The target was a bacteriophage protein from Achromobacter.

Target sequence: MSGKFRVDRLEGVLASINELVKKQVLVGVPDSAPDRDEGPLSNAQIGYILEHGSPANNLPPRPHLLPGVQDARPKVEPELQAGVNAALDGDTQKVDTRLSRAGIVAASAVKAKINSNIQPALADRTLEDRRRRGVTRENTLVDTGQYRNSITYVVRKKG

Starting binder sequence: MSKGLSKEEYDKKYIEIMKDMLFYALIKGSYNYALELLKKEGPDSEAYKAALKLYEDFEKEYKNR

Modelled complex:
Amino acid sequence: MSGKFRVDRLEGVLASINELVKKQVLVGVPDSAPDRDEGPLSNAQIGYILEHGSPANNLPPRPHLLPGVQDARPKVEPELQAGVNAALDGDTQKVDTRLSRAGIVAASAVKAKINSNIQPALADRTLEDRRRRGVTRENTLVDTGQYRNSITYVVRKKG
Amino acid sequence: MSKGLSKEEYDKKYIEIMKDMLFYALIKGSYNYALELLKKEGPDSEAYKAALKLYEDFEKEYKNR
């Protein structure tokens, strides 16, 4: 099997690596500037409130973006490594496939973090106190669910 | 040691939160690739020299973060 590597294959490998380094795997919410003029907080505003909390509303910080991706590290790292190895093989389609898999795993882990850490706390005594004061529980739960469902990934070039 | 997120970064809507993991994979993969070329083709191989430079460029960029 010796001699499979050639000068033109090296150029293909370097081209694949140069394309990969221009790519980003991003996790987050889509554009936060909705077209709607009415209704609830935007998903970005809900995410900010969940991430940092609101002392005035007795809401503690509930970080989820970075901790969710960190929880997924054992599954994300092999996909990223496979993407790099595909680039070193000159296989640009496999690079994109593996980066997308890493993004899918990370986005799913963020959603899981939101579910496990946020919804039970919102269904707790704070929601009962808000119901007694006229704050509707339905709007709070719907906004959290809409935010969670908006979490996605993208693989994109910088330039 | 840690970087705080700016308001401008928040306004981008997406956070590149796997950047360190991807850089680490690039460093590891390019290093192993250069080692394989060194073993197969020796230290005077143009392919090895190119792979070594690739690894060194990733190391330099990582250190400058």

All structures and binding outcomes described here were computed, and none was measured experimentally.

Benchmarked against the starting binder, which was the first reference, Lys13Leu/Met18Asp ranked lower for predicted binding. In the binder's loop, Met18 had rested against target Val25, Val69, Val76 and Ala106, whereas Asp18 formed a salt bridge with target Arg73 in a shifted pose. Binder Leu13 kept a backbone hydrogen bond to target Val29 but left Asp31 for Ala44, Gly47 and Tyr48. The salt bridge may have been poor compensation for lost hydrophobic packing, although either change could have contributed.

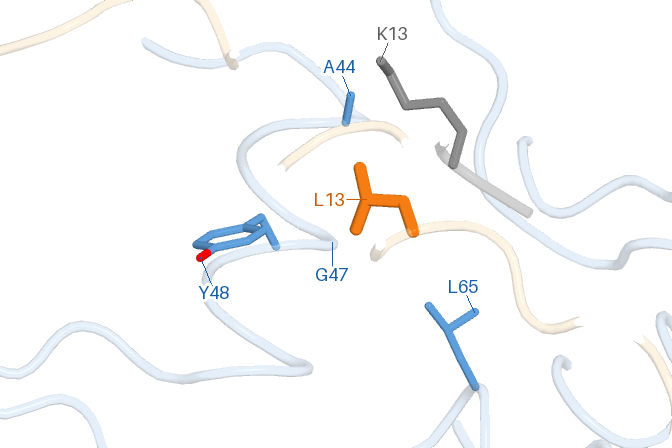
Lys13Leu near target Ala44, Gly47, Tyr48 and Leu65 (blue), with the old side chain in gray, the new in orange and the old binder overlaid on the new pose. Throughout, dashed lines are the polar contacts of just the one model drawn; only those that persist from model to model count as bonds in the text.

The Tyr10Phe/Lys13Leu design was predicted to be a weaker binder than the reference. The pose again moved, and binder residue 10 in the first helix, now without its hydroxyl, lay against target Asp31 instead of Tyr48. Binder Leu13 touched target Val29, Ala44, Gly47 and Leu65 but lost the backbone bond to Val29. Both leucine designs separated position 13 from target Asp31, suggesting that lysine better suited this acidic neighbor.

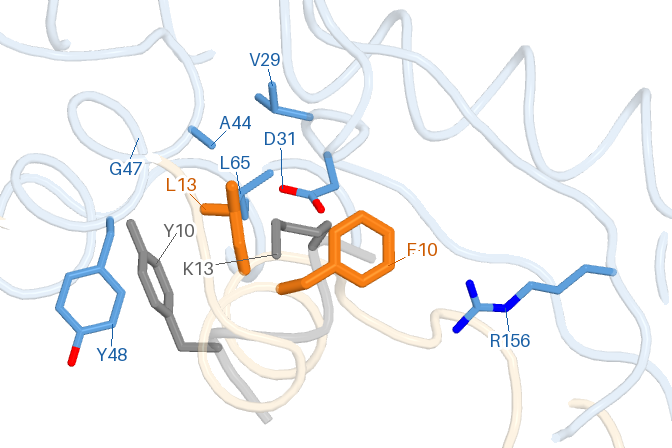
Tyr10Phe/Lys13Leu near target Val29, Asp31, Ala44 and Tyr48, with the old binder overlaid on the new pose.

Lys12Arg/Ile15Phe seemed to hurt predicted binding greatly. Binder Lys12 had made no lasting target contact, while Ile15 in the loop had shared a backbone hydrogen bond with target Val27. The design could not be placed reliably, so no new contacts were available to explain the loss.

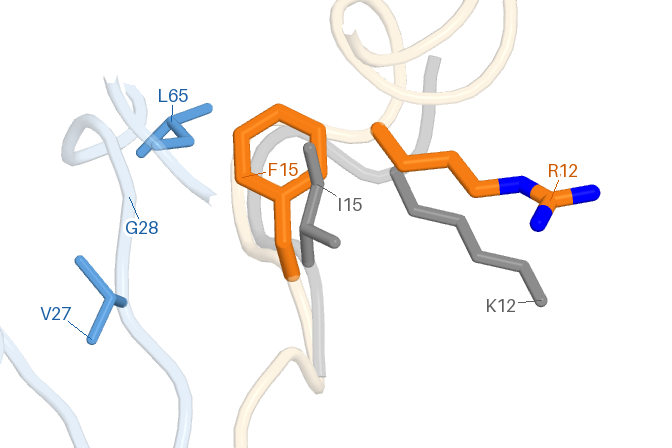
Lys12Arg/Ile15Phe with target Val27, Gly28 and Leu65.

Against the reference, Lys12Arg/Met18Asp ranked lower for computed binding. Binder Arg12, like the lysine, found no stable partner, and Asp18 only grazed target Val25 and Leu80. A short, charged side chain is costly to bury, so aspartate probably could not replace methionine in this nonpolar patch, consistent with its earlier turn toward target Arg73.

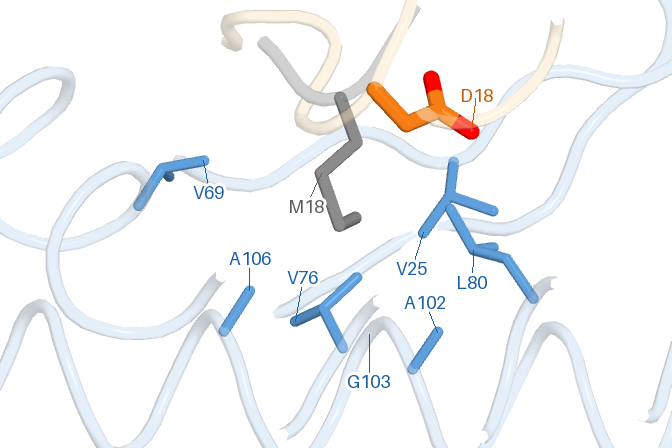
Met18Asp with target Val25, Val69, Val76, Leu80 and Ala106.

The Lys12Arg/Leu22Met design was predicted to bind more strongly than the reference and replaced it. Binder Arg12 still made no persistent contact. In the second helix, Leu22 had touched only target Leu80, whereas Met22 also reached Leu20 and Leu99. The longer, flexible side chain plausibly fitted this leucine cluster better, though its effect was not isolated. Elsewhere, binder Lys13 gained a salt bridge with target Asp31, and binder Leu5 a backbone hydrogen bond to target Glu51.

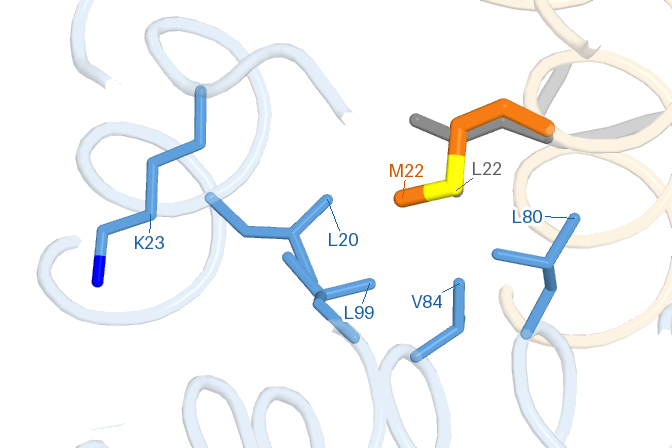
Leu22Met with target Leu20, Leu80 and Leu99.

Added to this new reference, Leu26Phe/Ala50Gly appeared to damage modelled binding severely. Binder Leu26 had nestled against target Leu20, Val21 and Val84, and Ala50 in the binder's third helix against target Leu10. No dependable pose emerged. The ring may have crowded its site, or glycine may have removed packing and loosened the helix.

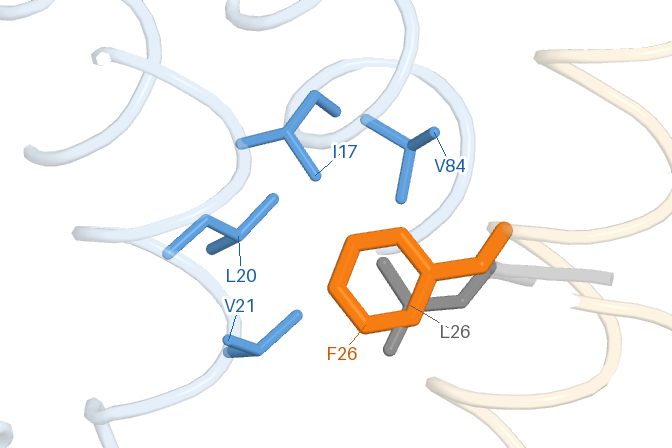
Leu26Phe with target Ile17, Leu20, Val21 and Val84.

Compared with the reference, Asp11Arg/Ala25Pro ranked far lower for predicted binding. Binder Asp11 had merely brushed target Ala44, but binder Ala25 had contacted target Leu80 and Gln81, with a backbone hydrogen bond to the latter. The new placement was uncertain. Proline lacks an amide hydrogen and could have distorted the second helix, although the charge reversal might also have mattered.

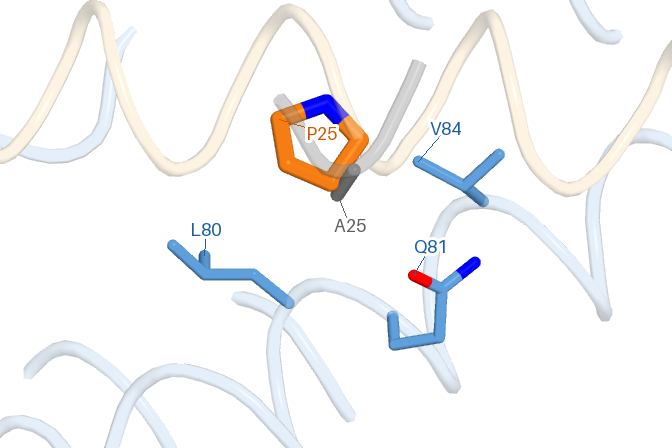
Ala25Pro, overlaid on the earlier pose, with target Leu80, Gln81 and Val84.

The Ile15Phe/Ile27Val design was a stronger predicted binder than the reference, and both changes were carried forward. Binder Phe15 preserved the backbone bond to target Val27 and added packing against Val29 and Leu65. Binder residue 27 had no regular target contact before or after, making the ring on this hydrophobic surface the likelier contributor. Yet Phe15 and Arg12 had fared very badly together in the starting binder, so any benefit apparently depended on the binder's Met22, Val27 or both.

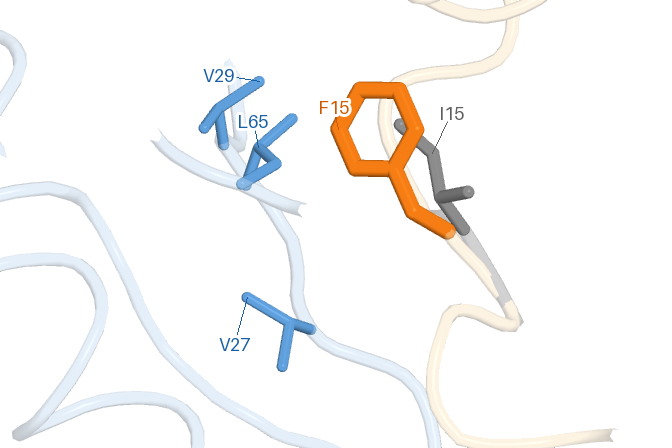
Ile15Phe with target Val27, Val29 and Leu65.

Tyr10Gly/Ala25Val seemed to weaken predicted binding sharply. In the updated reference, binder Tyr10 lay against target Ala44, Gly47, Tyr48, Glu51 and Leu65, hydrogen bonding to Glu51 and the Gly47 backbone. Glycine retained none of this, and the pose shifted. Binder Val25 still touched target Leu80 and Gln81 and added Val84, but lost the hydrogen bond to Gln81. Removing the ring was a likely cost, though valine could have shared responsibility.

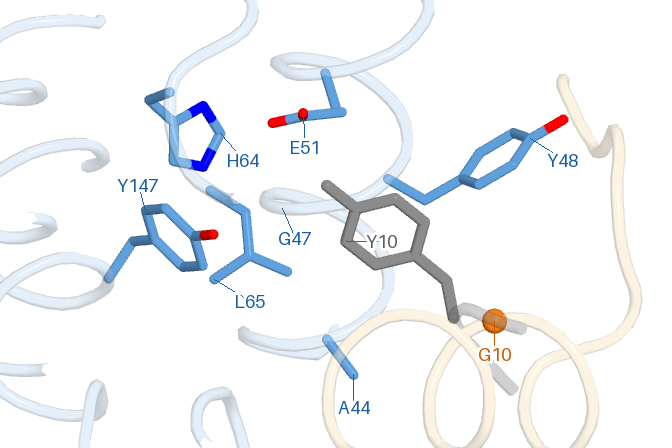
Tyr10Gly with target Ala44, Gly47, Tyr48, Glu51 and Leu65.

Benchmarked against the reference, Glu16Asp/Met22Gly ranked far lower for modelled binding. In an altered pose, Asp16 in the binder's loop kept glutamate's hydrogen bond to target Gln24 and its contact with target Leu26, adding a bond to the target's Val25 backbone. Binder Gly22, however, scarcely reached target Leu80 and lost Leu20 and Leu99. Vacating that hydrophobic cluster was the more plausible cause.

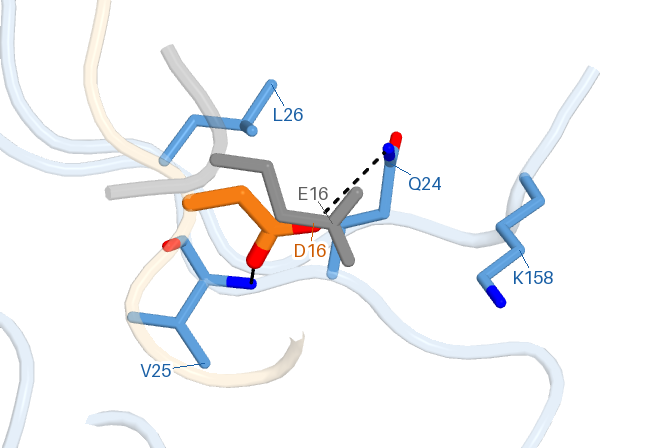
Glu16Asp with target Gln24, Val25, Leu26 and Lys158.

The Ile17Val/Glu46Trp design was predicted to be a much weaker binder than the reference. Shortening the binder's loop residue 17 preserved contact with target Val27, Leu66 and Val69 but gave up Leu65. Binder Trp46 reached target Val7 and Leu10, where glutamate had made no lasting contact. Binder Leu5 also lost its backbone bonds to target Glu51 and His52 and its packing against Leu65. The added contacts may not have offset looser loop packing, or tryptophan may itself have been unfavorable.

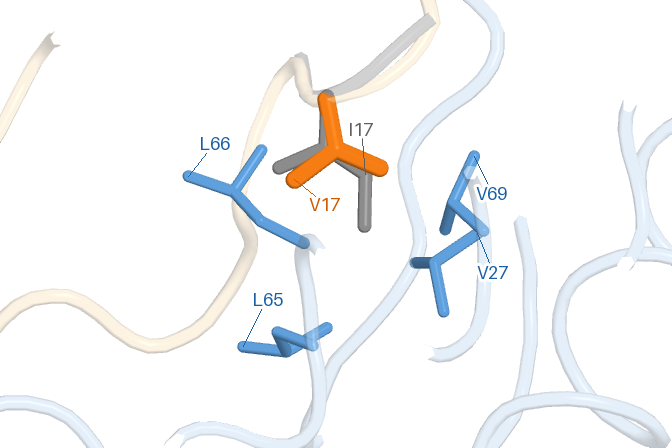
Ile17Val with target Val27, Leu65, Leu66 and Val69.

Ala25Val/Leu37Arg appeared very harmful to computed binding. No trustworthy arrangement was obtained. Binder Leu37 had not steadily engaged the target, so arginine might have disturbed the binder's own fold. Valine at binder position 25 had again accompanied a large loss, suggesting that a branched residue, less suited to helices, was a poor substitute for alanine beside target Leu80 and Gln81.

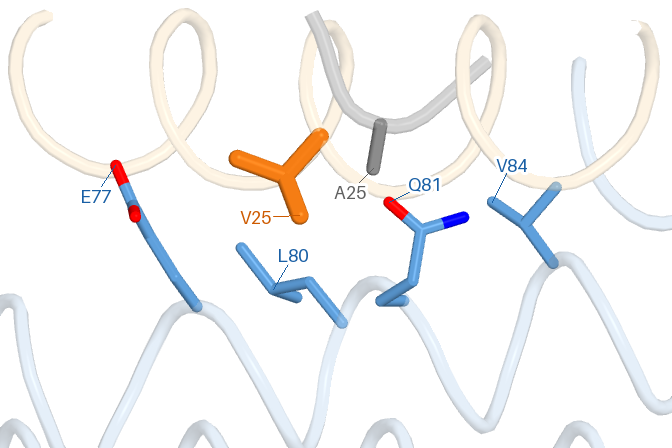
Ala25Val, overlaid on the earlier pose, with target Glu77, Leu80, Gln81 and Val84.

Relative to the reference, Glu16Asn/Glu46Asp ranked far lower for predicted binding. Binder Asn16 still touched target Leu26 but lost both packing and hydrogen bonding with Gln24, while binder residue 46 remained without a consistent partner. The same binder Leu5 contacts disappeared again. The shorter, neutral amide may have suited target Gln24 less well than either acid, though this only partly explained so large a decline.

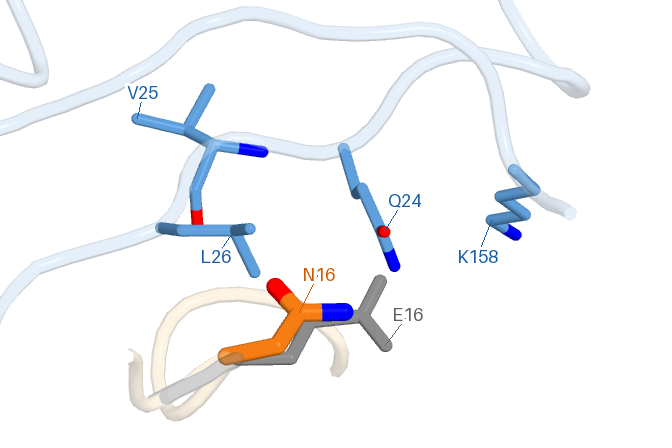
Glu16Asn with target Gln24, Val25, Leu26 and Lys158.

The Lys7Arg/Lys28Ser design was expected to bind much more weakly than the reference. Lys7 in the binder's first helix had leaned on target Tyr48, and Lys28 in the second had skimmed target Gln81. Neither replacement held a target contact, and binder Leu5 exchanged target Glu51, His52 and Leu65 for Tyr48. These differences did not clearly account for the size of the loss.

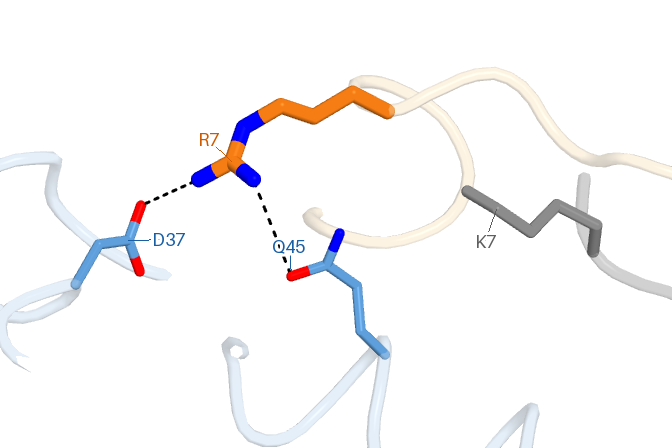
Lys7Arg near target Asp37 and Gln45, with the old binder overlaid on the new pose.

Lys7Arg/Phe15Tyr seemed to matter little for predicted binding, and the reference was retained. Binder Arg7 lightly touched target Gln45, while binder Tyr15 kept the backbone bond to target Val27 and contact with Leu65, but not Val29. Binder Leu5 made the same exchange as before, so losing its former contacts was not necessarily costly. Because Arg7 was tolerated here, Lys28Ser became the likelier cause of the preceding decline, perhaps through reduced helix stability.

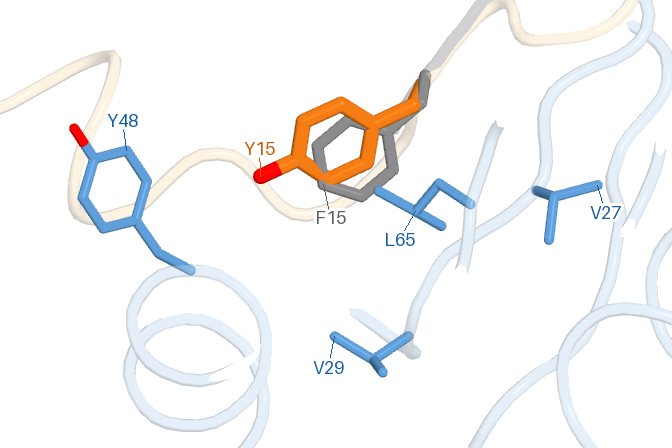
Phe15Tyr with target Val27, Val29, Tyr48 and Leu65.

Set against the reference, Leu26Tyr/Tyr33Leu ranked far lower for computed binding. Binder Tyr26 kept leucine's contacts with target Val21 and Val84 and added Leu20. Further along the second helix, Tyr33 had covered target Val13 and Leu88, whereas Leu33 hardly reached Leu88. Lost aromatic packing offered one explanation, but a ring at binder position 26 had also accompanied an earlier large loss.

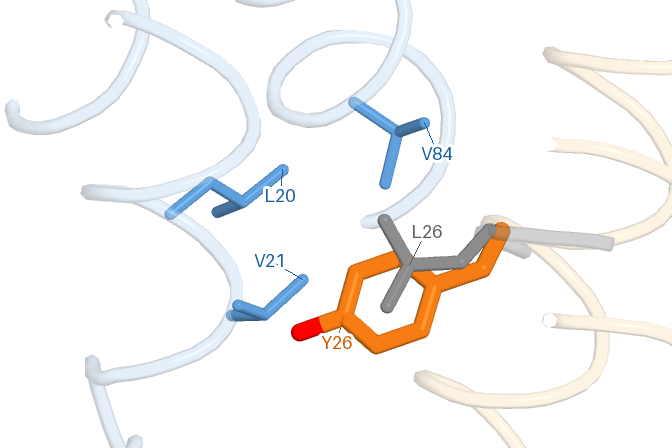
Leu26Tyr with target Leu20, Val21 and Val84.

The best design overall carried Lys12Arg/Ile15Phe/Leu22Met/Ile27Val. It ranked far above the starting binder for predicted binding, and its interface was modelled with confidence.

Final binder sequence: MSKGLSKEEYDRKYFEIMKDMMFYALVKGSYNYALELLKKEGPDSEAYKAALKLYEDFEKEYKNR

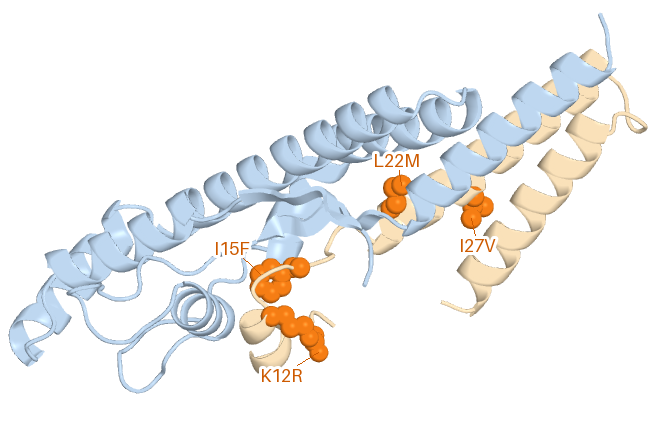
The final complex, with the target in pale blue, the binder in pale orange and the side chains that differed from the start as orange spheres.

Taken together, the predictions favored a binder whose loop paired its backbone with target Val27 and Val29 while its helices covered largely hydrophobic surfaces. Around the loop, they favored binder Tyr10 for packing and hydrogen bonding near target Glu51, a positive Lys13 beside target Asp31, an aromatic residue 15 against target Leu65, and an acidic residue 16 able to bond to target Gln24. Binder Ile17 and Met18 supplied nonpolar bulk. Along the second helix, the preferred set was a flexible Met22 among the target's leucines, a small Ala25, an aliphatic Leu26 and an aromatic Tyr33, supported by Met21 and by Ala50, Leu54 and Phe58 in the third helix.

Because changes came in pairs, these preferences remained inferences, and the ring at position 15 appeared useful only in a suitable sequence background. Within those limits, the predictions argued against leucine at binder position 13, asparagine at 16, aspartate at 18, proline or valine at 25, rings at 26, serine at 28, smaller side chains at 17 and 33, and glycine at helical positions that packed against the target.